Redesigning a minibinder against a DUF559 protein

The target is a DUF559 domain-containing protein from Microbacterium, possibly a single domain of a longer chain. The binder is a 65-residue miniprotein.

Target sequence: MRAPHPRSLIVHPIDALAHAVECQSPRAAIASIDSALNMGLLREDELDELFAAVAAPKRVLRAHIDGRAEAGTETFVRLIARSLGGRVHLQVVVPGVGRVDAVVDGWLVVECDSKAHHSGWDAQLADRRRDLALAALGMACIRPAAEDILFRPEVVVAAISGMLRGLGPRT

Starting binder: MKGFERIKKVIYLTEDEIVVVDENGKERRFPKENVEIFRDEDGKISALFALDEDTGDLYILLVER

Predicted starting complex, target first:
């Protein structure tokens, strides 16, 4: 007797992600694929197969995929900063500071604030000290809340735009 | 700046298209499935993220107040 098996309940990651591309907003689809790469559910060498299963108009999304994003909010910040003309690196180790979520143009740190809602004064103090350490290196830091990144991105756009237009390290 | 524009308003939200007016009064059209709409606390559209299927660019469209 053959039991209904996890095989019938297991969707191949490529099929699930191709469906997500068809059903989700463009940025949500990008975030889903980024997350799958980051978690190891999808390999980089499987991207060709994934986008072959995607309808032709949506294949342009491939250019935005970056598996270094650990969370959808990091994907969304990257997309905002790139649309504003910034060069973006995710998950950057900064000497003397540690790992930061994103660096724009080599100087603007963007910390996607998904951790602040779990912390007290000691965590806030650590963040303030990190900000000073970044400033000593000529880097600024902004900490958009996840709620703003997700639901009020115009606030994040205004902040990054203002930083990029008005501030920057000088040689 | 590529991919970022200020717009005066959204004209249409049909089943198929979203039409916006840029700062110069020029209309831009996007298939609705390529646009994500964001609203402020008053329910007014404040921003759009729009995919250009021809270039792959994602446009951030901020609605001017």
């Amino acid at each position: 007797m053959r039991a209904p098996h996890p095989r019938s309940l297991i969707v191949h990651p490529i099929d699930a992600l191709a469906h997500a591309v068809e059903c989700q907003s463009p940025r949500a689809a990008i975030a889903s694929i980024d997350s799958a790469l980051n978690m190891g559910l999808l390999r980089e060498d499987e991207l060709d197969e994934l986008f072959a299963a995607v309808a032709a108009p949506k294949r342009v999304l491939r250019a935005h995929i970056d598996g270094r994003a650990e969370a959808g909010t990091e994907t969304f910040v990257r997309l905002i900063a790139r649309s504003l003309g910034g060069r973006v690196h995710l998950q950057v180790v900064v000497p003397g500071v540690g790992r930061v979520d994103a660096v724009v143009d080599g100087w603007l740190v963007v910390e996607c604030d998904s951790k602040a809602h779990h912390s007290g004064w000691d965590a806030q103090l650590a963040d303030r000290r990190r900000d000073l350490a970044l400033a000593a290196l000529g880097m600024a830091c902004i900490r958009p809340a996840a709620e703003d990144i997700l639901f009020r991105p115009e606030v994040v756009v205004a902040a990054i735009s203002g930083m990029l237009r008005g501030l920057g390290p000088r040689t | 700046m590529k991919g970022f524009e200020r717009i005066k308003k959204v004209i249409y939200l049909t089943e198929d298209e979203i039409v916006v007016v840029d700062e110069n009064g020029k209309e831009r059209r996007f298939p609705k499935e390529n646009v994500e709409i964001f609203r402020d606390e008053d329910g007014k559209i404040s921003a759009l993220f729009a995919l250009d299927e021809d270039t792959g660019d994602l446009y951030i469209l901020l609605v001017e107040r």

The site is largely helical. The target offers nonpolar side chains such as F76, L79, I80, F151, P153 and V157, along with charged R27, K58 and E154. The binder meets it mainly with strands 4, 5 and 6. All structures and binding changes here are computed, and none has been measured in the lab. Each trial makes replacements in the incumbent, the best design so far, and is compared with it.

Trial 1 makes F38L/F49V, and predicted binding is reduced. In the binder, F38 lies against the target's R27, F151 and P153, and F49 against R27, I80 and P153. L38 keeps only P153 and V49 only R27, suggesting that the smaller side chains leave this surface underfilled.

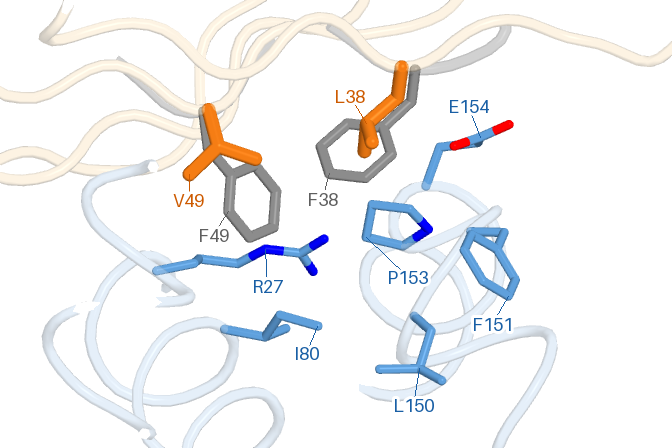
F38L/F49V near target R27, I80, F151 and P153, with old side chains gray, new ones orange and target residues blue. Only one of the repeated predictions is pictured each time, with dashes for its possible hydrogen bonds; the text counts only contacts that most of the models share.

With F38K/E53L in trial 2, the modelled interface deteriorates sharply. K38 still touches the target's P153, but loses F151 and brings a positive charge close to R27, where repulsion is likely. The binder's loop residue 53 meets the target's P57 both before and after.

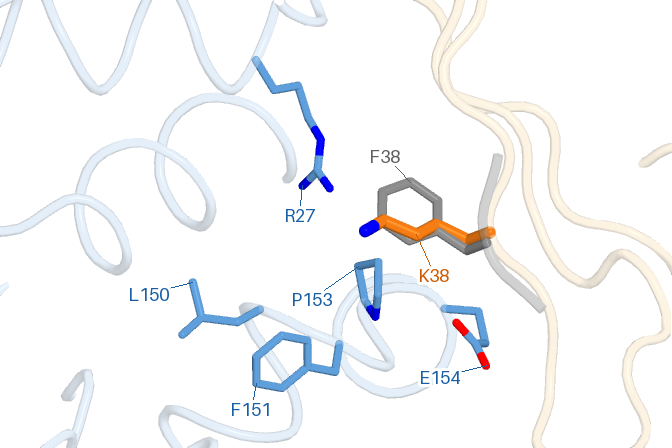
F38K with target R27, F151 and P153.

Trial 3 tests F4L/E36M. Predicted affinity falls steeply, and the model cannot place the binder reliably. In the incumbent, F4 on strand 1 covers the target's L84 and V157, while E36 on strand 4 hydrogen-bonds to the target's S25 and forms a salt bridge with R27. Methionine cannot reproduce that polar pairing, though the smaller residue at position 4 may also matter.

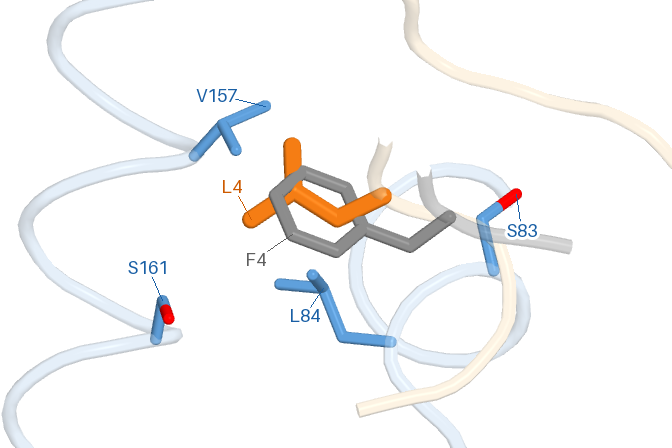
F4L with target L84 and V157.

In trial 4, E33D/L62F reduces predicted binding. The binder's loop residue 33 trades a backbone hydrogen bond to the target's K58 for a salt bridge. On strand 6, L62 touches the target's E154 and V157, whereas F62 touches only E154. A new salt bridge evidently does not guarantee a better design.

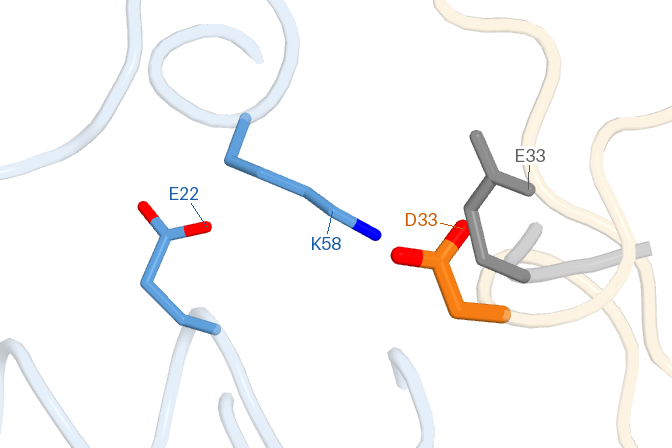
E33D with target E22 and K58.

Trial 5 introduces E53N/I60L, and predicted affinity falls a long way. N53 retains the target's P57. The binder's I60 sits against the target's I80, S83 and V157, but L60 keeps only V157, and the whole binder shifts. Leucine is the same size as isoleucine, so the position of the branch may be important here.

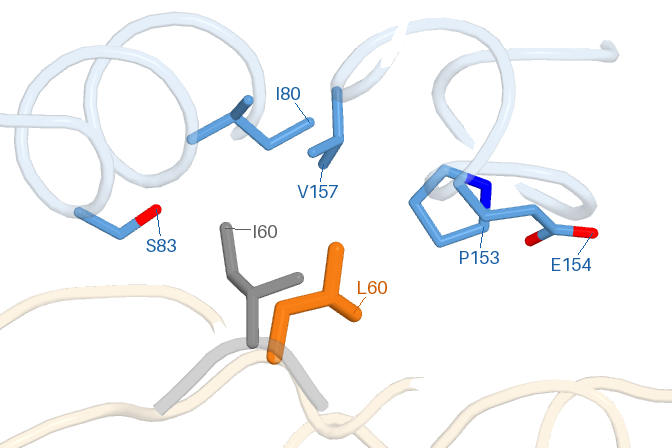
I60L with target I80, S83 and V157.

After F38G/D52W in trial 6, the modelled interface deteriorates badly, leaving no dependable binding arrangement. Glycine removes the ring that covers the target's R27, F151 and P153, and may destabilize its strand. Tryptophan adds bulk where D52 only grazes the target's V60. Either could be responsible.

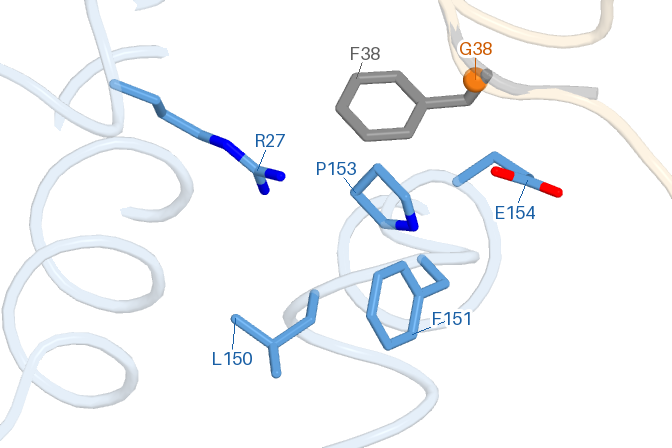
F38G with target R27, F151 and P153.

Trial 7 combines E36F/E53S/L62A, and predicted binding is greatly reduced. The binder's position becomes uncertain. The replacements remove the carboxylate paired with the target's S25 and R27, and shorten the side chains facing its P57, E154 and V157.

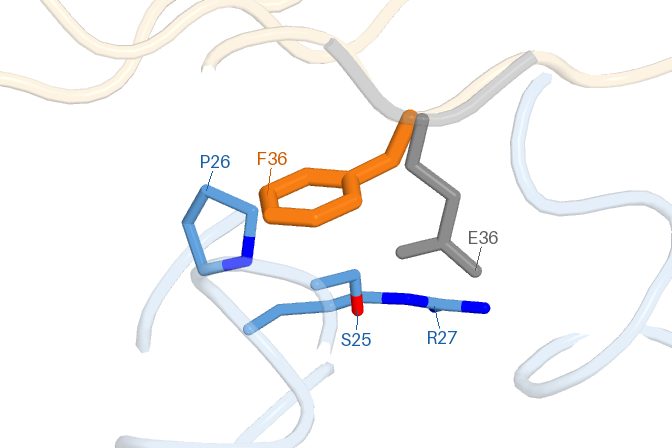
E36F, overlaid on the earlier design's pose, with target S25, P26 and R27.

For E36L/G56I in trial 8, predicted affinity again falls steeply, with no trustworthy complex. Leucine offers the target's R27 no countercharge. The binder's G56 hydrogen-bonds through its backbone to the target's H64, and a branched residue might disturb that local geometry.

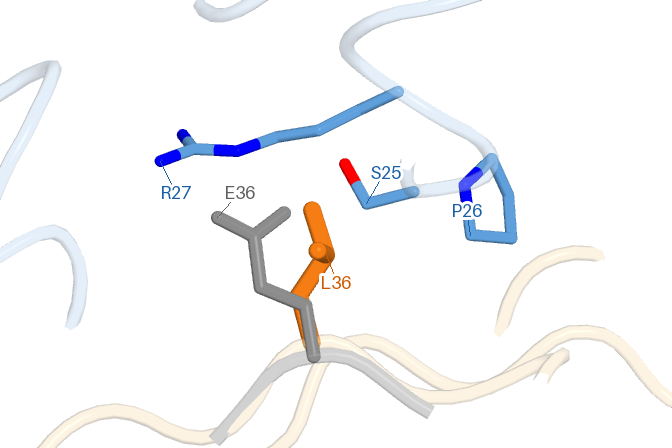
E36L, overlaid on the earlier design's pose, with target S25, P26 and R27.

Trial 9 makes N34L/L51E. The modelled interface deteriorates severely, and the binder has no well-defined placement. N34 gives up the amide suited to its hydrogen bond with the target's K58. L51, on strand 5, rests among the target's P26, V60 and L61, a nonpolar patch where a charge is probably costly.

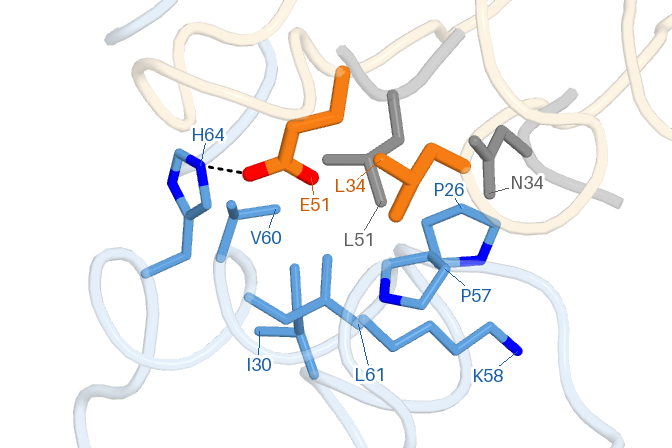
N34L/L51E with target P26, K58, V60 and L61.

With E5K/L62V in trial 10, predicted binding is essentially unchanged. Neither residue at binder position 5 makes a lasting contact, and V62 reaches the target's E154 and V157 as leucine does. Elsewhere, gains by the binder's F4 and R6 accompany losses by E36 and I60. The starting design remains the incumbent.

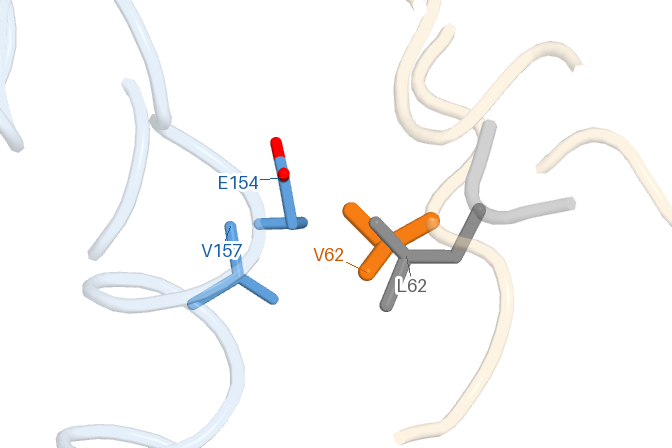
L62V with target E154 and V157.

Trial 11 tests F4W/E36R, and predicted binding is heavily reduced, with the docking left unresolved. Arginine reverses the charge facing the target's R27, presumably turning attraction into repulsion. Tryptophan may also crowd the target's L84 and V157, but the effects cannot be separated.

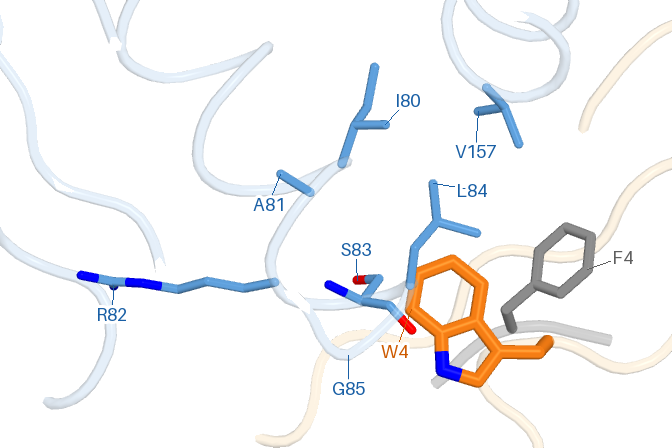
F4W, overlaid on the earlier design's pose, with target S83, L84 and V157.

In trial 12, S46T/A47M improves the modelled interface. T46 preserves serine's hydrogen bond to the target's E154. A47 hardly reaches that residue, while M47 extends across the target's P153, E154 and V157, plausibly filling unused space. The binder's F49 exchanges I80 and P153 for L79, and L62 loses V157. Both replacements enter the incumbent.

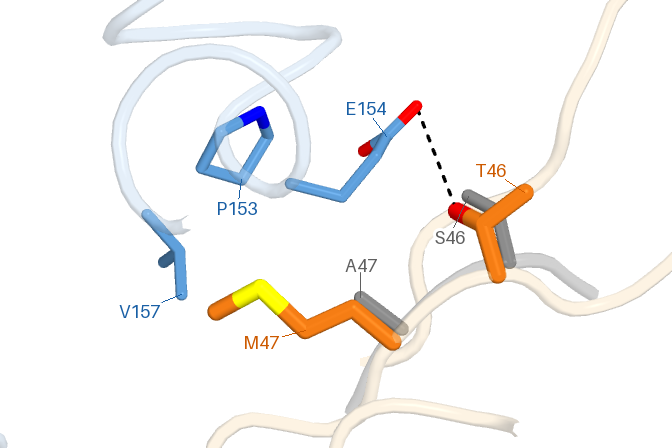
S46T/A47M with target P153, E154 and V157.

Trial 13 follows with M47L/E53M, and predicted affinity falls. L47 touches the same target residues as methionine, and M53 still meets the target's P57. The contacts do not explain the decline.

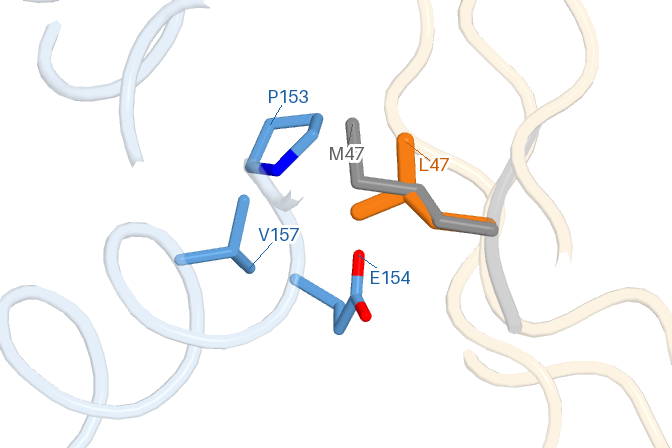
M47L with target P153, E154 and V157.

When trial 14 makes G3N/K8R, predicted binding is improved. G3, in the binder's opening loop, only brushes the target's S83. N3 lies against it and forms a backbone-to-backbone hydrogen bond, although the binder's M1 loses contact with the target's G85. Position 8 has no persistent contact either way, so N3 is the likelier contributor. Both are carried forward.

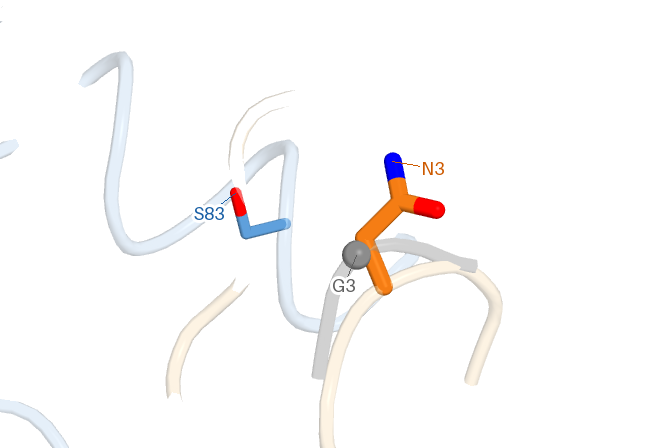
G3N with target S83.

Trial 15 introduces F38Y/L58I, and the modelled interface deteriorates. Y38 hydrogen-bonds to the target's R27 and reaches F76 as well as P153. On strand 6, I58 keeps leucine's contacts with the target's H64, L79 and S83. However, the binder's E36 no longer nestles against S25 and R27, and I60 loses the target's L84, which may outweigh the gains.

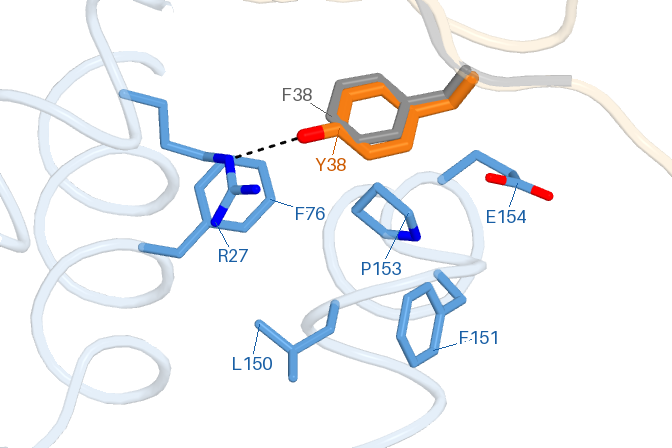
F38Y with target R27, F76 and P153.

With D52N/L58T/L62I in trial 16, predicted affinity falls. N52 remains marginal to the interface, and I62 regains the target's V157. T58 holds the target's H64 and the backbone bond to S83 but loses L79, while I60 again loses L84. Thinner nonpolar coverage by strand 6 is a possible cause.

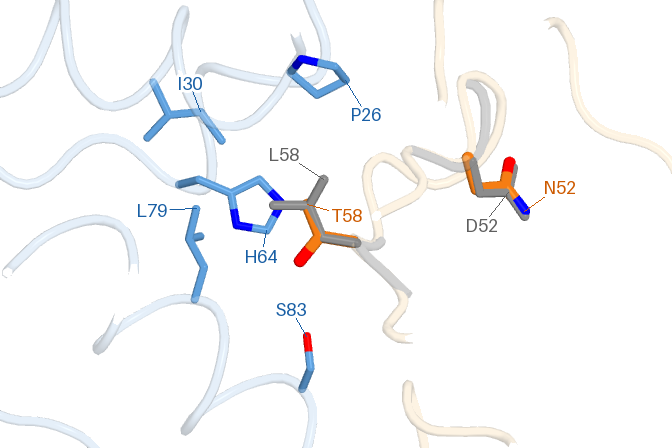
D52N/L58T with target H64, L79 and S83.

Trial 17 combines F38W/K44R/L62V, and predicted affinity rises. At this stage F38 touches the target's R27 and P153. W38 adds F76 and F151 and hydrogen-bonds to the backbone of L150, something its ring NH allows and phenylalanine cannot do. R44 has no stable contact, and V62 leaves the target's E154 and only skims V157. The binder's M1 gains the target's S161 and R165, and F49 gains F76. Tryptophan is the most plausible source of the improvement, though it is not tested alone. All three join the incumbent.

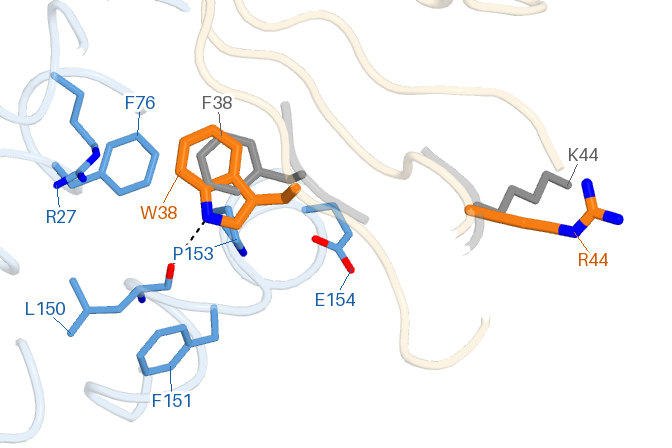
F38W/K44R with target R27, F76, L150 and F151.

In trial 18, N3F/M47N/G56L greatly reduces predicted binding, and no convincing complex emerges. Asparagine is shorter and more polar than the methionine spanning the target's P153, E154 and V157. The other replacements add bulk where the binder's backbone bonds to the target's S83 and H64.

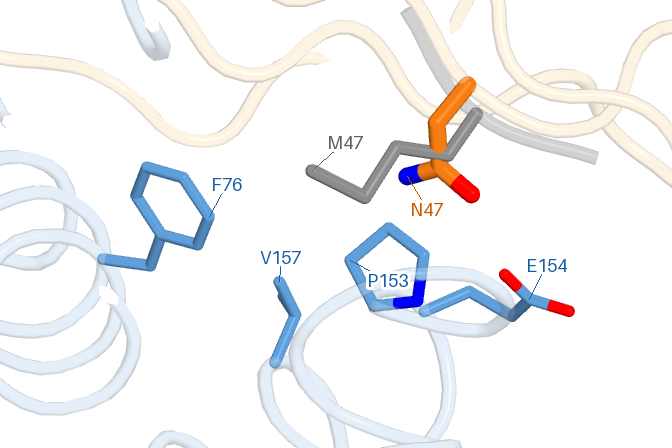
M47N with target P153, E154 and V157.

Trial 19 makes E36L/W38F. The modelled interface deteriorates drastically, and the binder's placement is again doubtful. Phenylalanine cannot make tryptophan's bond to the target's L150, but earlier incumbents dock with it. That points toward the loss of E36 and its pairing with the target's S25 and R27.

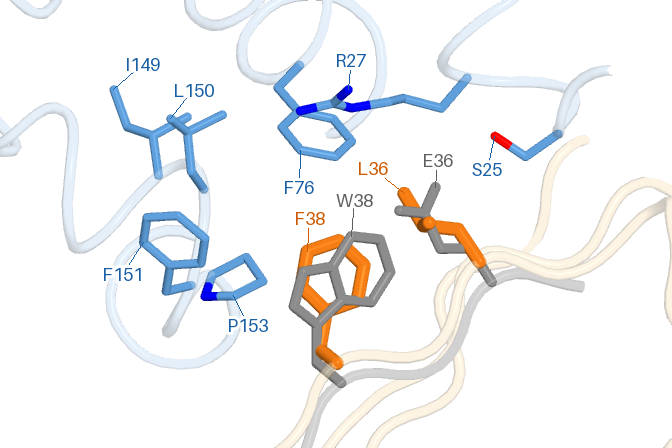
E36L/W38F with target S25, R27, F76 and L150.

The best design is therefore the one from trial 17, carrying G3N/K8R/F38W/K44R/S46T/A47M/L62V. Its predicted binding is much improved over the start, and its interface is modelled with confidence.

Final binder: MKNFERIRKVIYLTEDEIVVVDENGKERRFPKENVEIWRDEDGRITMLFALDEDTGDLYILVVER

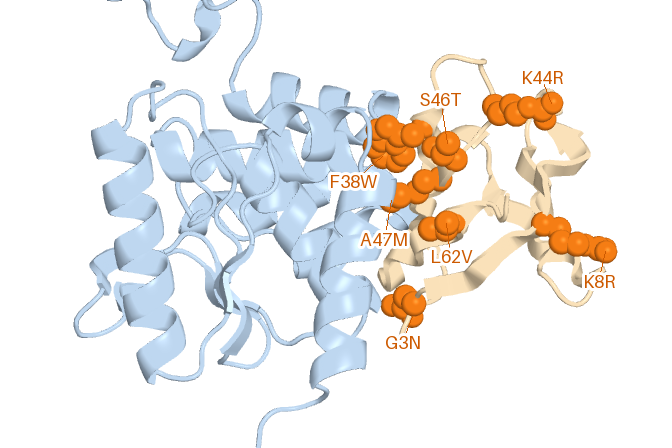
The final complex, with the target pale blue, the binder pale orange and side chains that differ from the start as orange spheres.

For this target, the predictions favor broad nonpolar coverage supported by well-placed polar groups. At binder position 36 they favor glutamate, facing the target's S25 and R27. Every variant lacking it loses a reliable placement, although each also carries another replacement. At position 38 they favor tryptophan, which covers the target's R27, F76, F151 and P153 and bonds to L150. Methionine at 47 suits the target's P153 and V157, with T46 bonding to E154 and N3 meeting S83.

The binder's F4, F49, L51, L58 and I60 supply much of the remaining nonpolar surface and appear worth keeping, as do N34 and G56, which bond to the target's K58 and H64. Position 62 tolerates valine. The predictions argue against small side chains at 38, positive charge beside the target's R27, an acid at 51 and bulk at 56. Even conservative replacements at 47, 58 and 60 occur in poorer designs. Because replacements are always tested together, each of these preferences remains an inference.